A patch of protein surface that mixes greasy side chains with acidic ones poses an awkward problem: a binder has to cover the hydrocarbon without stranding the charges away from water. The site here, a helix and a neighbouring loop on the tight junction protein ZO-1, is such a patch. The binder is a nanobody, and the structures and binding effects that follow are all computed rather than measured.

Target sequence: GSHMRPSMKLVKFRKGDSVGLRLAGGNDVGIFVAGVLEDSPAAKEGLEEGDQILRVNNVDFTNIIREEAVLFLLDLPKGEEVTILAQKKKAAGGGLWFSDWL

Starting nanobody: QVQLVESGGGLVQAGGSLRLSCAASGSTFIFDYMGWYRQAPGKQRDFLAVITRSGRTLYADSVKGRFTISRDNAKNTAYLQMNSLKVEDTAVYYCAALKLGPRNTEYWGQGTQVTVSS

Folding the sequences together gives this model.
């Protein structure tokens, strides 16, 4: 089981046509939320710009390259429950790369 | 034991085409992702393309429109069609496969040389 720290969030929502996220990050720096679509299910459940994504469903996002992270989110079926374990960060992380809206 | 073996590399003139193949053996499962990377001497390994089990793809900007990744799940094989090759495409090309989970497992081939001459 997970050990939740005060800065951690567990966000659950159903995927619509998209997950409503934009990602930032790079090789060994991790995958971060660069944007959350206003009024999306992810936004309503509390996912915020700057959060580091640690896990999506049963998949480790701390050891995944950015392109694979993008494709994982794109390939989730519409209607599938999405559970994101995220950690709020004070300073902007994520390196120089940003995805398109997913 | 899982092995990935690349083939199809070689010498080609600029503007030419090559098709790389990556055959997996020893796997009792279909990989979640298969992808292609390349590494020129003294440089970092660069992402080129990745394809999901369902066929969704993503490409590096440097190869969009010129390279096409595909896969055959029944053969556990991935392909990279490379068109309009340039001298700067010269590198060792690596196939990779990924099994996603609580701890992701990566598999890598040994690489195949592609040399593009002017």

Residues are numbered sequentially along each chain, without an antibody numbering scheme. Edits are always in the nanobody, and each variant is compared with the parent, the best design so far. The starting design has no reliable modelled pose, so its residues have no contacts to describe.

The first variant, Arg56Trp, swaps a positive charge in the CDR2 loop for a large aromatic ring. Predicted affinity falls. The pose remains uncertain, leaving no contacts to explain why.

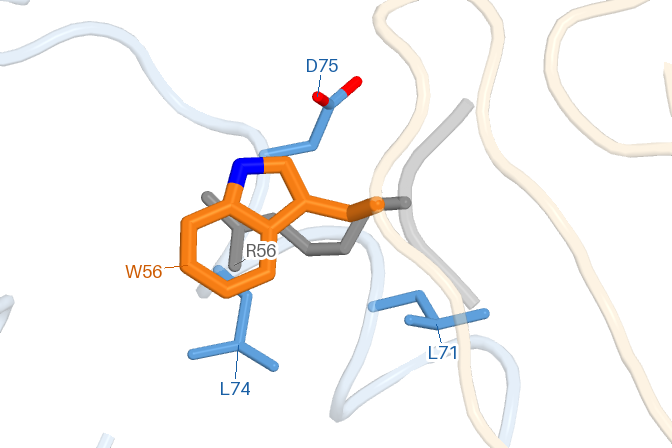
Arg56Trp near target Leu71, Leu74 and Asp75, with the old side chain gray, the new one orange and the target's residues blue. Only one of the repeated predictions is pictured each time, with dashes for its possible hydrogen bonds; only those that persist from model to model count as bonds in the text.

Next, Arg56Trp is paired with Thr52Tyr, putting two aromatics into CDR2. This variant is predicted to bind more weakly, again without a settled pose.

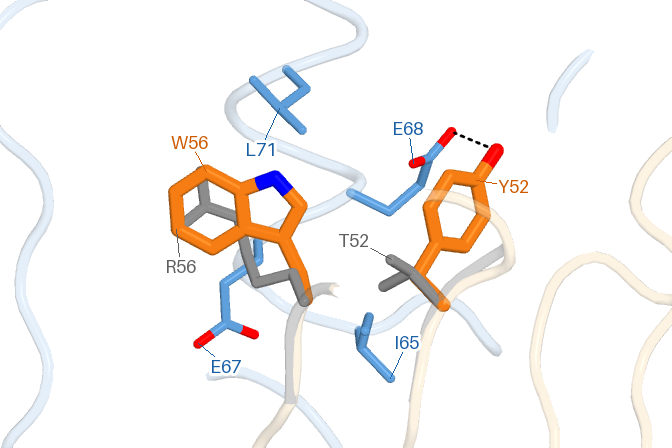
Arg56Trp and Thr52Tyr, with the parent overlaid, near target Ile65, Glu67, Glu68 and Leu71.

Ser54Arg adds a long, positive side chain to the same loop. Predicted affinity is lower, and no clear pose emerges. Extra positive charge alone is evidently not enough, even against an acidic site.

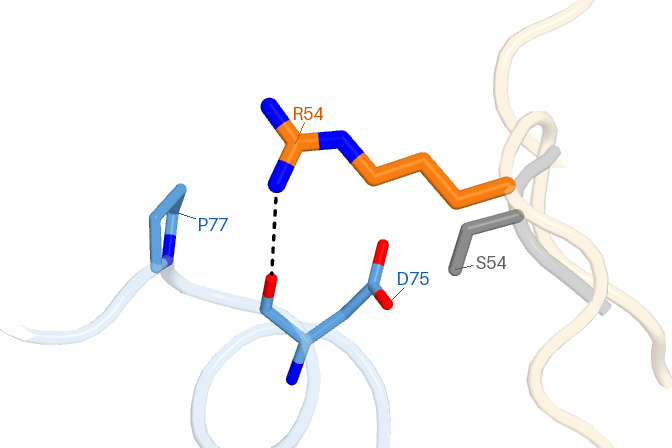
Ser54Arg near target Asp75 and Pro77.

Thr52Phe enlarges a CDR2 residue while Gly101Ser restricts the backbone of CDR3. Predicted affinity drops, and with the placement still unresolved, neither edit can be singled out.

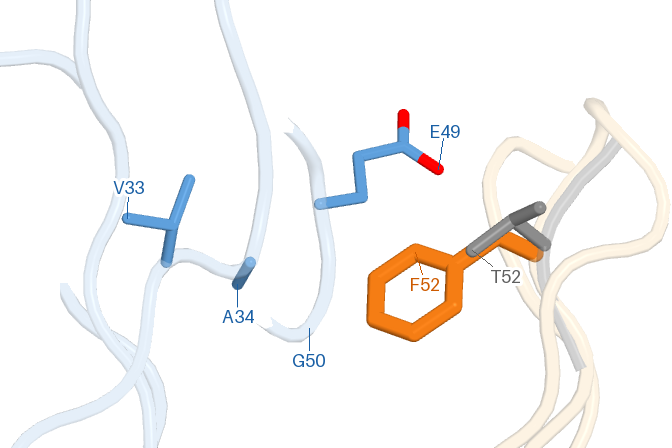
Thr52Phe, with the parent overlaid, near target Val33, Ala34, Glu49 and Gly50.

Leu58Asp in CDR2 and Leu100Gly in CDR3 remove two hydrophobic side chains. The pair is predicted to bind more weakly. There is no dependable pose, though losing greasy surface is a plausible cost.

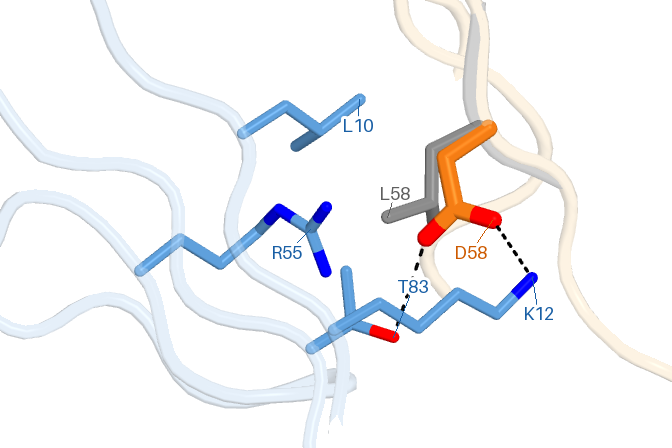
Leu58Asp, with the parent overlaid, near target Leu10, Lys12, Arg55 and Thr83.

Thr52Leu with Leu100Ile makes CDR2 greasier and shifts a side-chain branch in CDR3. Predicted affinity is lower, for reasons the uncertain structure cannot reveal.

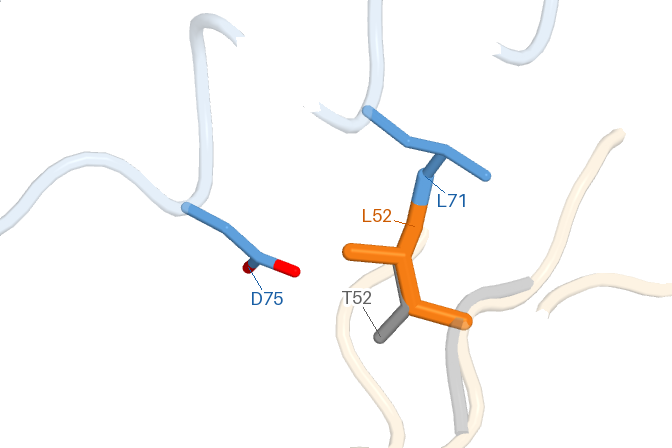
Thr52Leu, with the parent overlaid, near target Leu71 and Asp75.

Val50Thr replaces a methyl group with a hydroxyl at the start of CDR2. Predicted affinity rises, and this variant becomes the parent. A credible pose now appears, with Thr50 resting against target Leu71. Valine could in principle do the same, so that contact does not explain the gain.

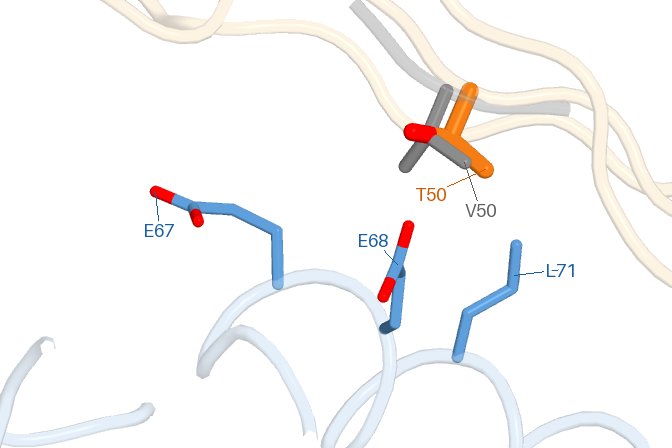
Val50Thr near target Glu67, Glu68 and Leu71.

Leu100Gly now comes alone, deleting a CDR3 side chain that nestles against target Val59 and Phe72. Predicted affinity falls sharply, and the pose becomes unreliable. The leucine probably anchors CDR3 by covering hydrophobic surface on both the target's loop and its helix.

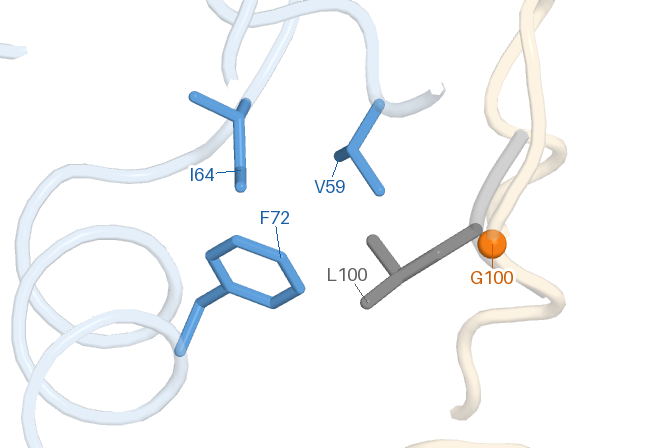
Leu100Gly, overlaid on the parent's pose, near target Val59, Ile64 and Phe72.

Arg56Phe and Asn104Glu come together. Arg56 lies along target Leu71 and Leu74 and forms a salt bridge with Asp75, while Asn104, in CDR3, hydrogen-bonds to the backbone of target Asp60 and Asn63. The variant is predicted to bind more weakly and has no firm pose. Either edit could be responsible: phenylalanine cannot form a salt bridge, and glutamate brings negative charge toward Asp60.

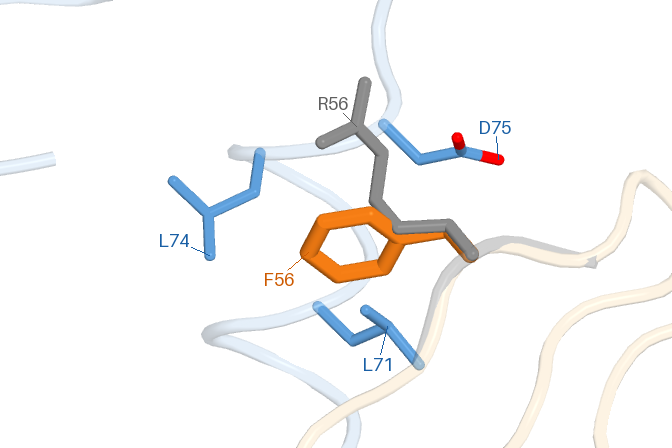
Arg56Phe, overlaid on the parent's pose, near target Leu71, Leu74 and Asp75.

Pro102Tyr replaces a CDR3 proline that sits against target Asn58. Predicted affinity is lower, with no trustworthy pose. Tyrosine may simply be too bulky here.

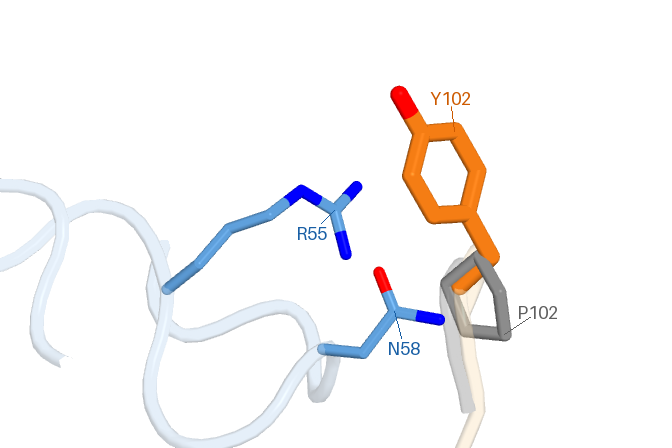
Pro102Tyr near target Arg55 and Asn58.

Tyr33Arg alters a CDR1 residue that contacts target Glu68, Leu71 and Phe72 and hydrogen-bonds to the Phe72 backbone. Predicted affinity is about the same, so the parent stays. Arg33 still touches Leu71 and gains a salt bridge with Glu68, but lets go of Phe72. Elsewhere, the backbone of binder Ser54 gains a hydrogen bond to target Asp75, while binder Phe47 loses target Glu67, and Thr50 and Thr52 lose Leu71. The polar gains seem to offset the lost packing.

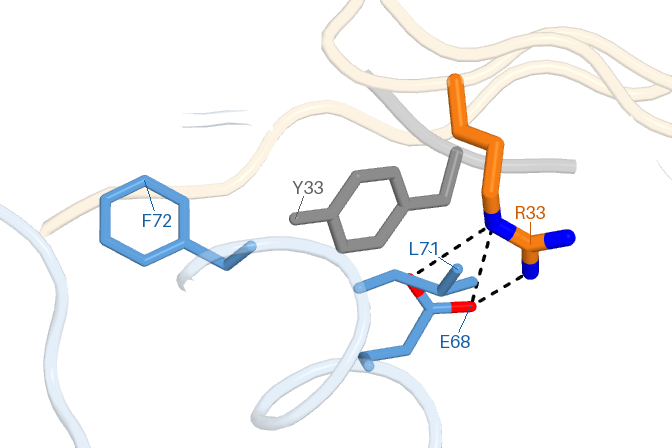
Tyr33Arg near target Glu68, Leu71 and Phe72.

Thr52Lys and Asn104Lys put positive charges in place of a threonine touching target Leu71 and Asp75 and the asparagine bonded to the target's loop. Predicted affinity is much lower, and the pose is no longer clear. Lysine may be too long for either position, whatever the attraction of nearby acids.

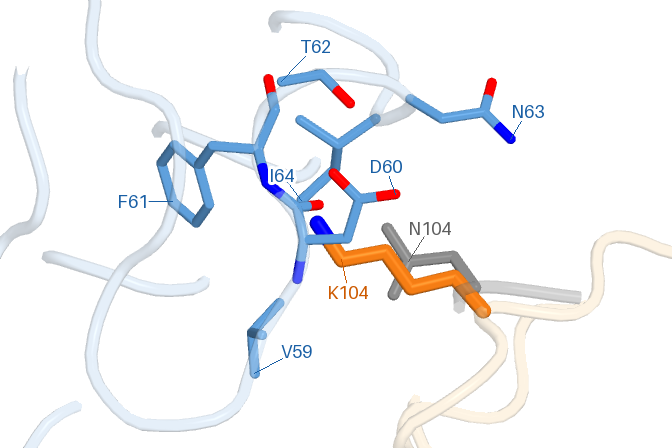
Asn104Lys, overlaid on the parent's pose, near the target loop from Val59 to Ile64.

Leu58His changes a CDR2 residue that leans on target Glu67 and Leu71. Predicted affinity declines, leaving the pose in doubt. A flat, polar ring is probably a poorer partner for Leu71 than another leucine.

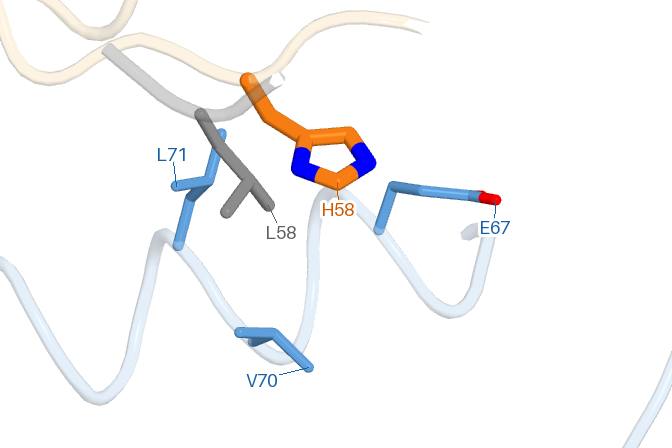
Leu58His near target Glu67, Val70 and Leu71.

Asn104Trp changes only the asparagine that bonds to the backbone of target Asp60 and Asn63. The variant is predicted to bind far more weakly, with no convincing pose. As with glutamate and lysine, the likely trouble is that a larger side chain cannot reproduce the small amide's hydrogen bonds.

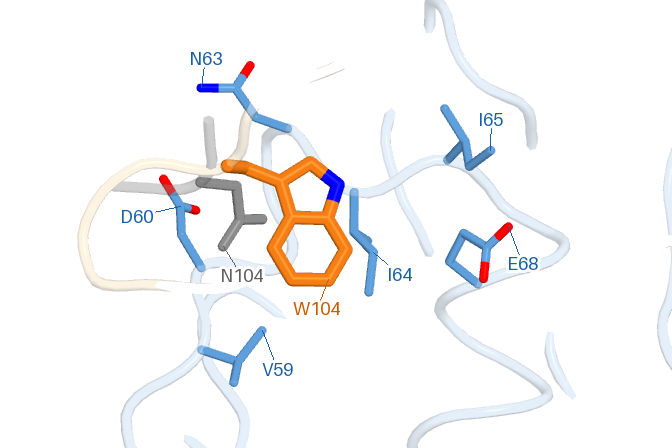
Asn104Trp near target Val59, Asp60, Asn63, Ile64, Ile65 and Glu68.

Gly101Ser and Glu106Ser both lie in CDR3. Gly101 shares a backbone-to-backbone hydrogen bond with target Asp60, and Glu106 sits close to the like charge of target Glu68. Predicted affinity falls, and the pose is uncertain. Removing a repulsion ought to help, so suspicion rests on the loss of glycine's backbone freedom, though neither edit is tested alone.

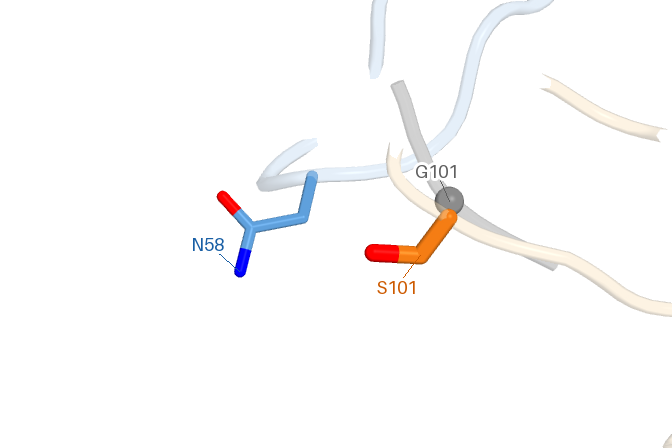
Gly101Ser near target Asn58.

Ser54Asn changes a residue that only grazes target Asp75, and Glu106Arg reverses the charge beside target Glu68. Predicted affinity rises substantially, and both edits pass into the new parent. Asn54 still makes little contact, whereas Arg106 forms a salt bridge with Glu68. Turning repulsion into attraction is the likelier explanation, although the two effects are not separated.

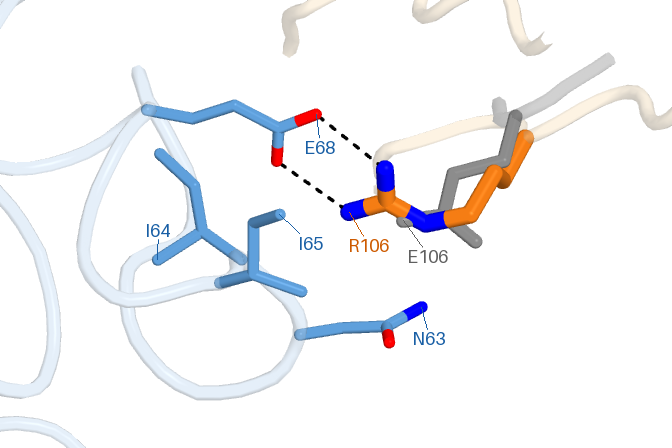
Glu106Arg near target Asn63, Ile64, Ile65 and Glu68.

Thr50Met lengthens the CDR2 residue resting on target Leu71. This variant is predicted to bind much more tightly and becomes the parent. Met50 reaches Glu67 and Glu68 as well as Leu71, and binder Thr52 picks up contact with target Asp75. Binder Tyr33 gives up a hydrogen bond to the Glu68 backbone, and binder Tyr37 loses target Ile65. Methionine's flexible chain probably fills space that the short, branched valine and threonine cannot.

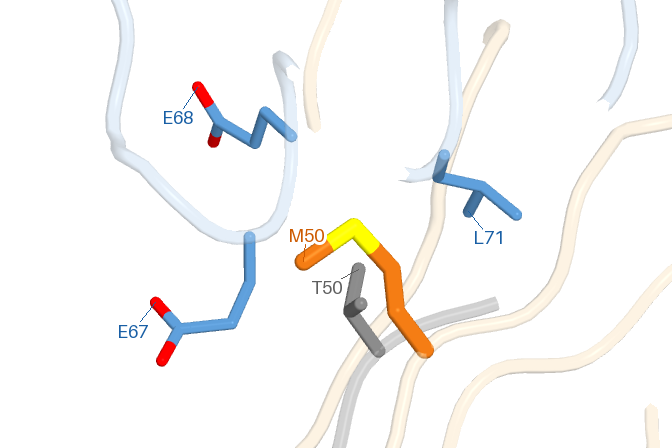
Thr50Met near target Glu67, Glu68 and Leu71.

Pro102Gly removes a ring that, in this parent, merely brushes target Arg55, Asn58 and Asp60. Predicted affinity is essentially unchanged, and the edit is not kept. Gly102 stays in faint contact with Arg55 and Asp60. The backbone of binder Arg103 gains a hydrogen bond to target Asn63, while Gly101 loses its bond to Asp60 and Met50 its contact with Glu67. The changes appear to cancel.

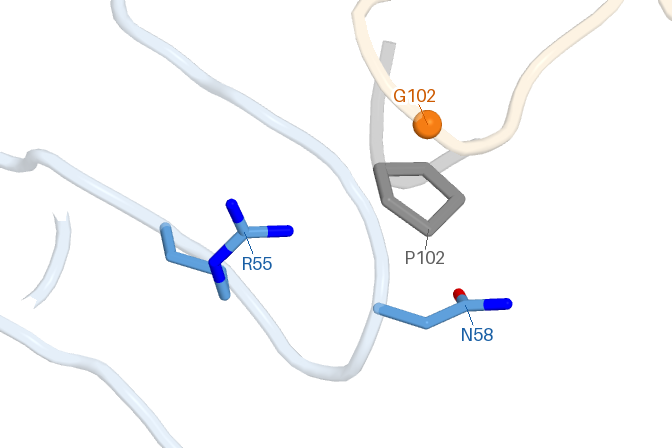
Pro102Gly near target Arg55 and Asn58.

The best design carries Val50Met, Ser54Asn and Glu106Arg. Its predicted affinity is far higher than that of the start, and its interface is modelled with confidence.

Final nanobody: QVQLVESGGGLVQAGGSLRLSCAASGSTFIFDYMGWYRQAPGKQRDFLAMITRNGRTLYADSVKGRFTISRDNAKNTAYLQMNSLKVEDTAVYYCAALKLGPRNTRYWGQGTQVTVSS

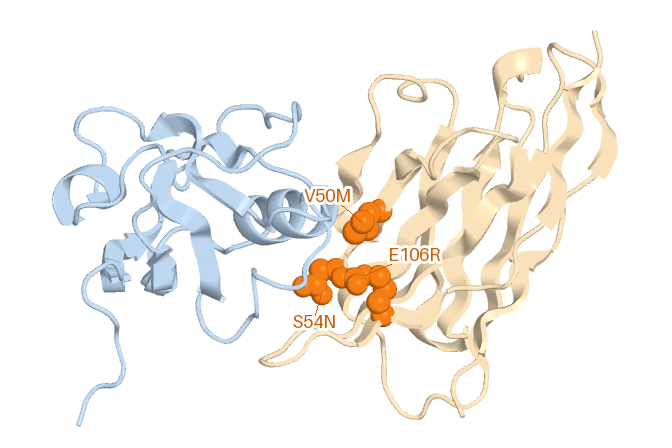
The final complex, with the target pale blue, the nanobody pale orange and the side chains that differ from the start as orange spheres.

The predictions favor a binder that surrounds target Leu71 and pairs with the acids on either side. Binder Tyr33, Met50, Thr52, Arg56 and Leu58 all meet that leucine, with a long, flexible, nonpolar chain preferred at position 50 and leucine over histidine at 58. Phe47 and Leu98 add packing against target Glu67 and Glu68, respectively. Arginines suit positions 56 and 106, where they form salt bridges with target Asp75 and Glu68 while lying against hydrophobic neighbours.

At the target's loop, the predictions favor a hydrophobic Leu100 spanning target Val59 and Phe72, with Gly101 and the compact amide of Asn104 bonding to the target's backbone. Position 33 tolerates arginine and position 102 glycine, without gain. They argue against emptying position 100, enlarging 104, placing aromatics at 56 or 102 and, less directly, leaving an acid facing Glu68. Positive charge looks useful only where it reaches an acid without disturbing the surrounding fit.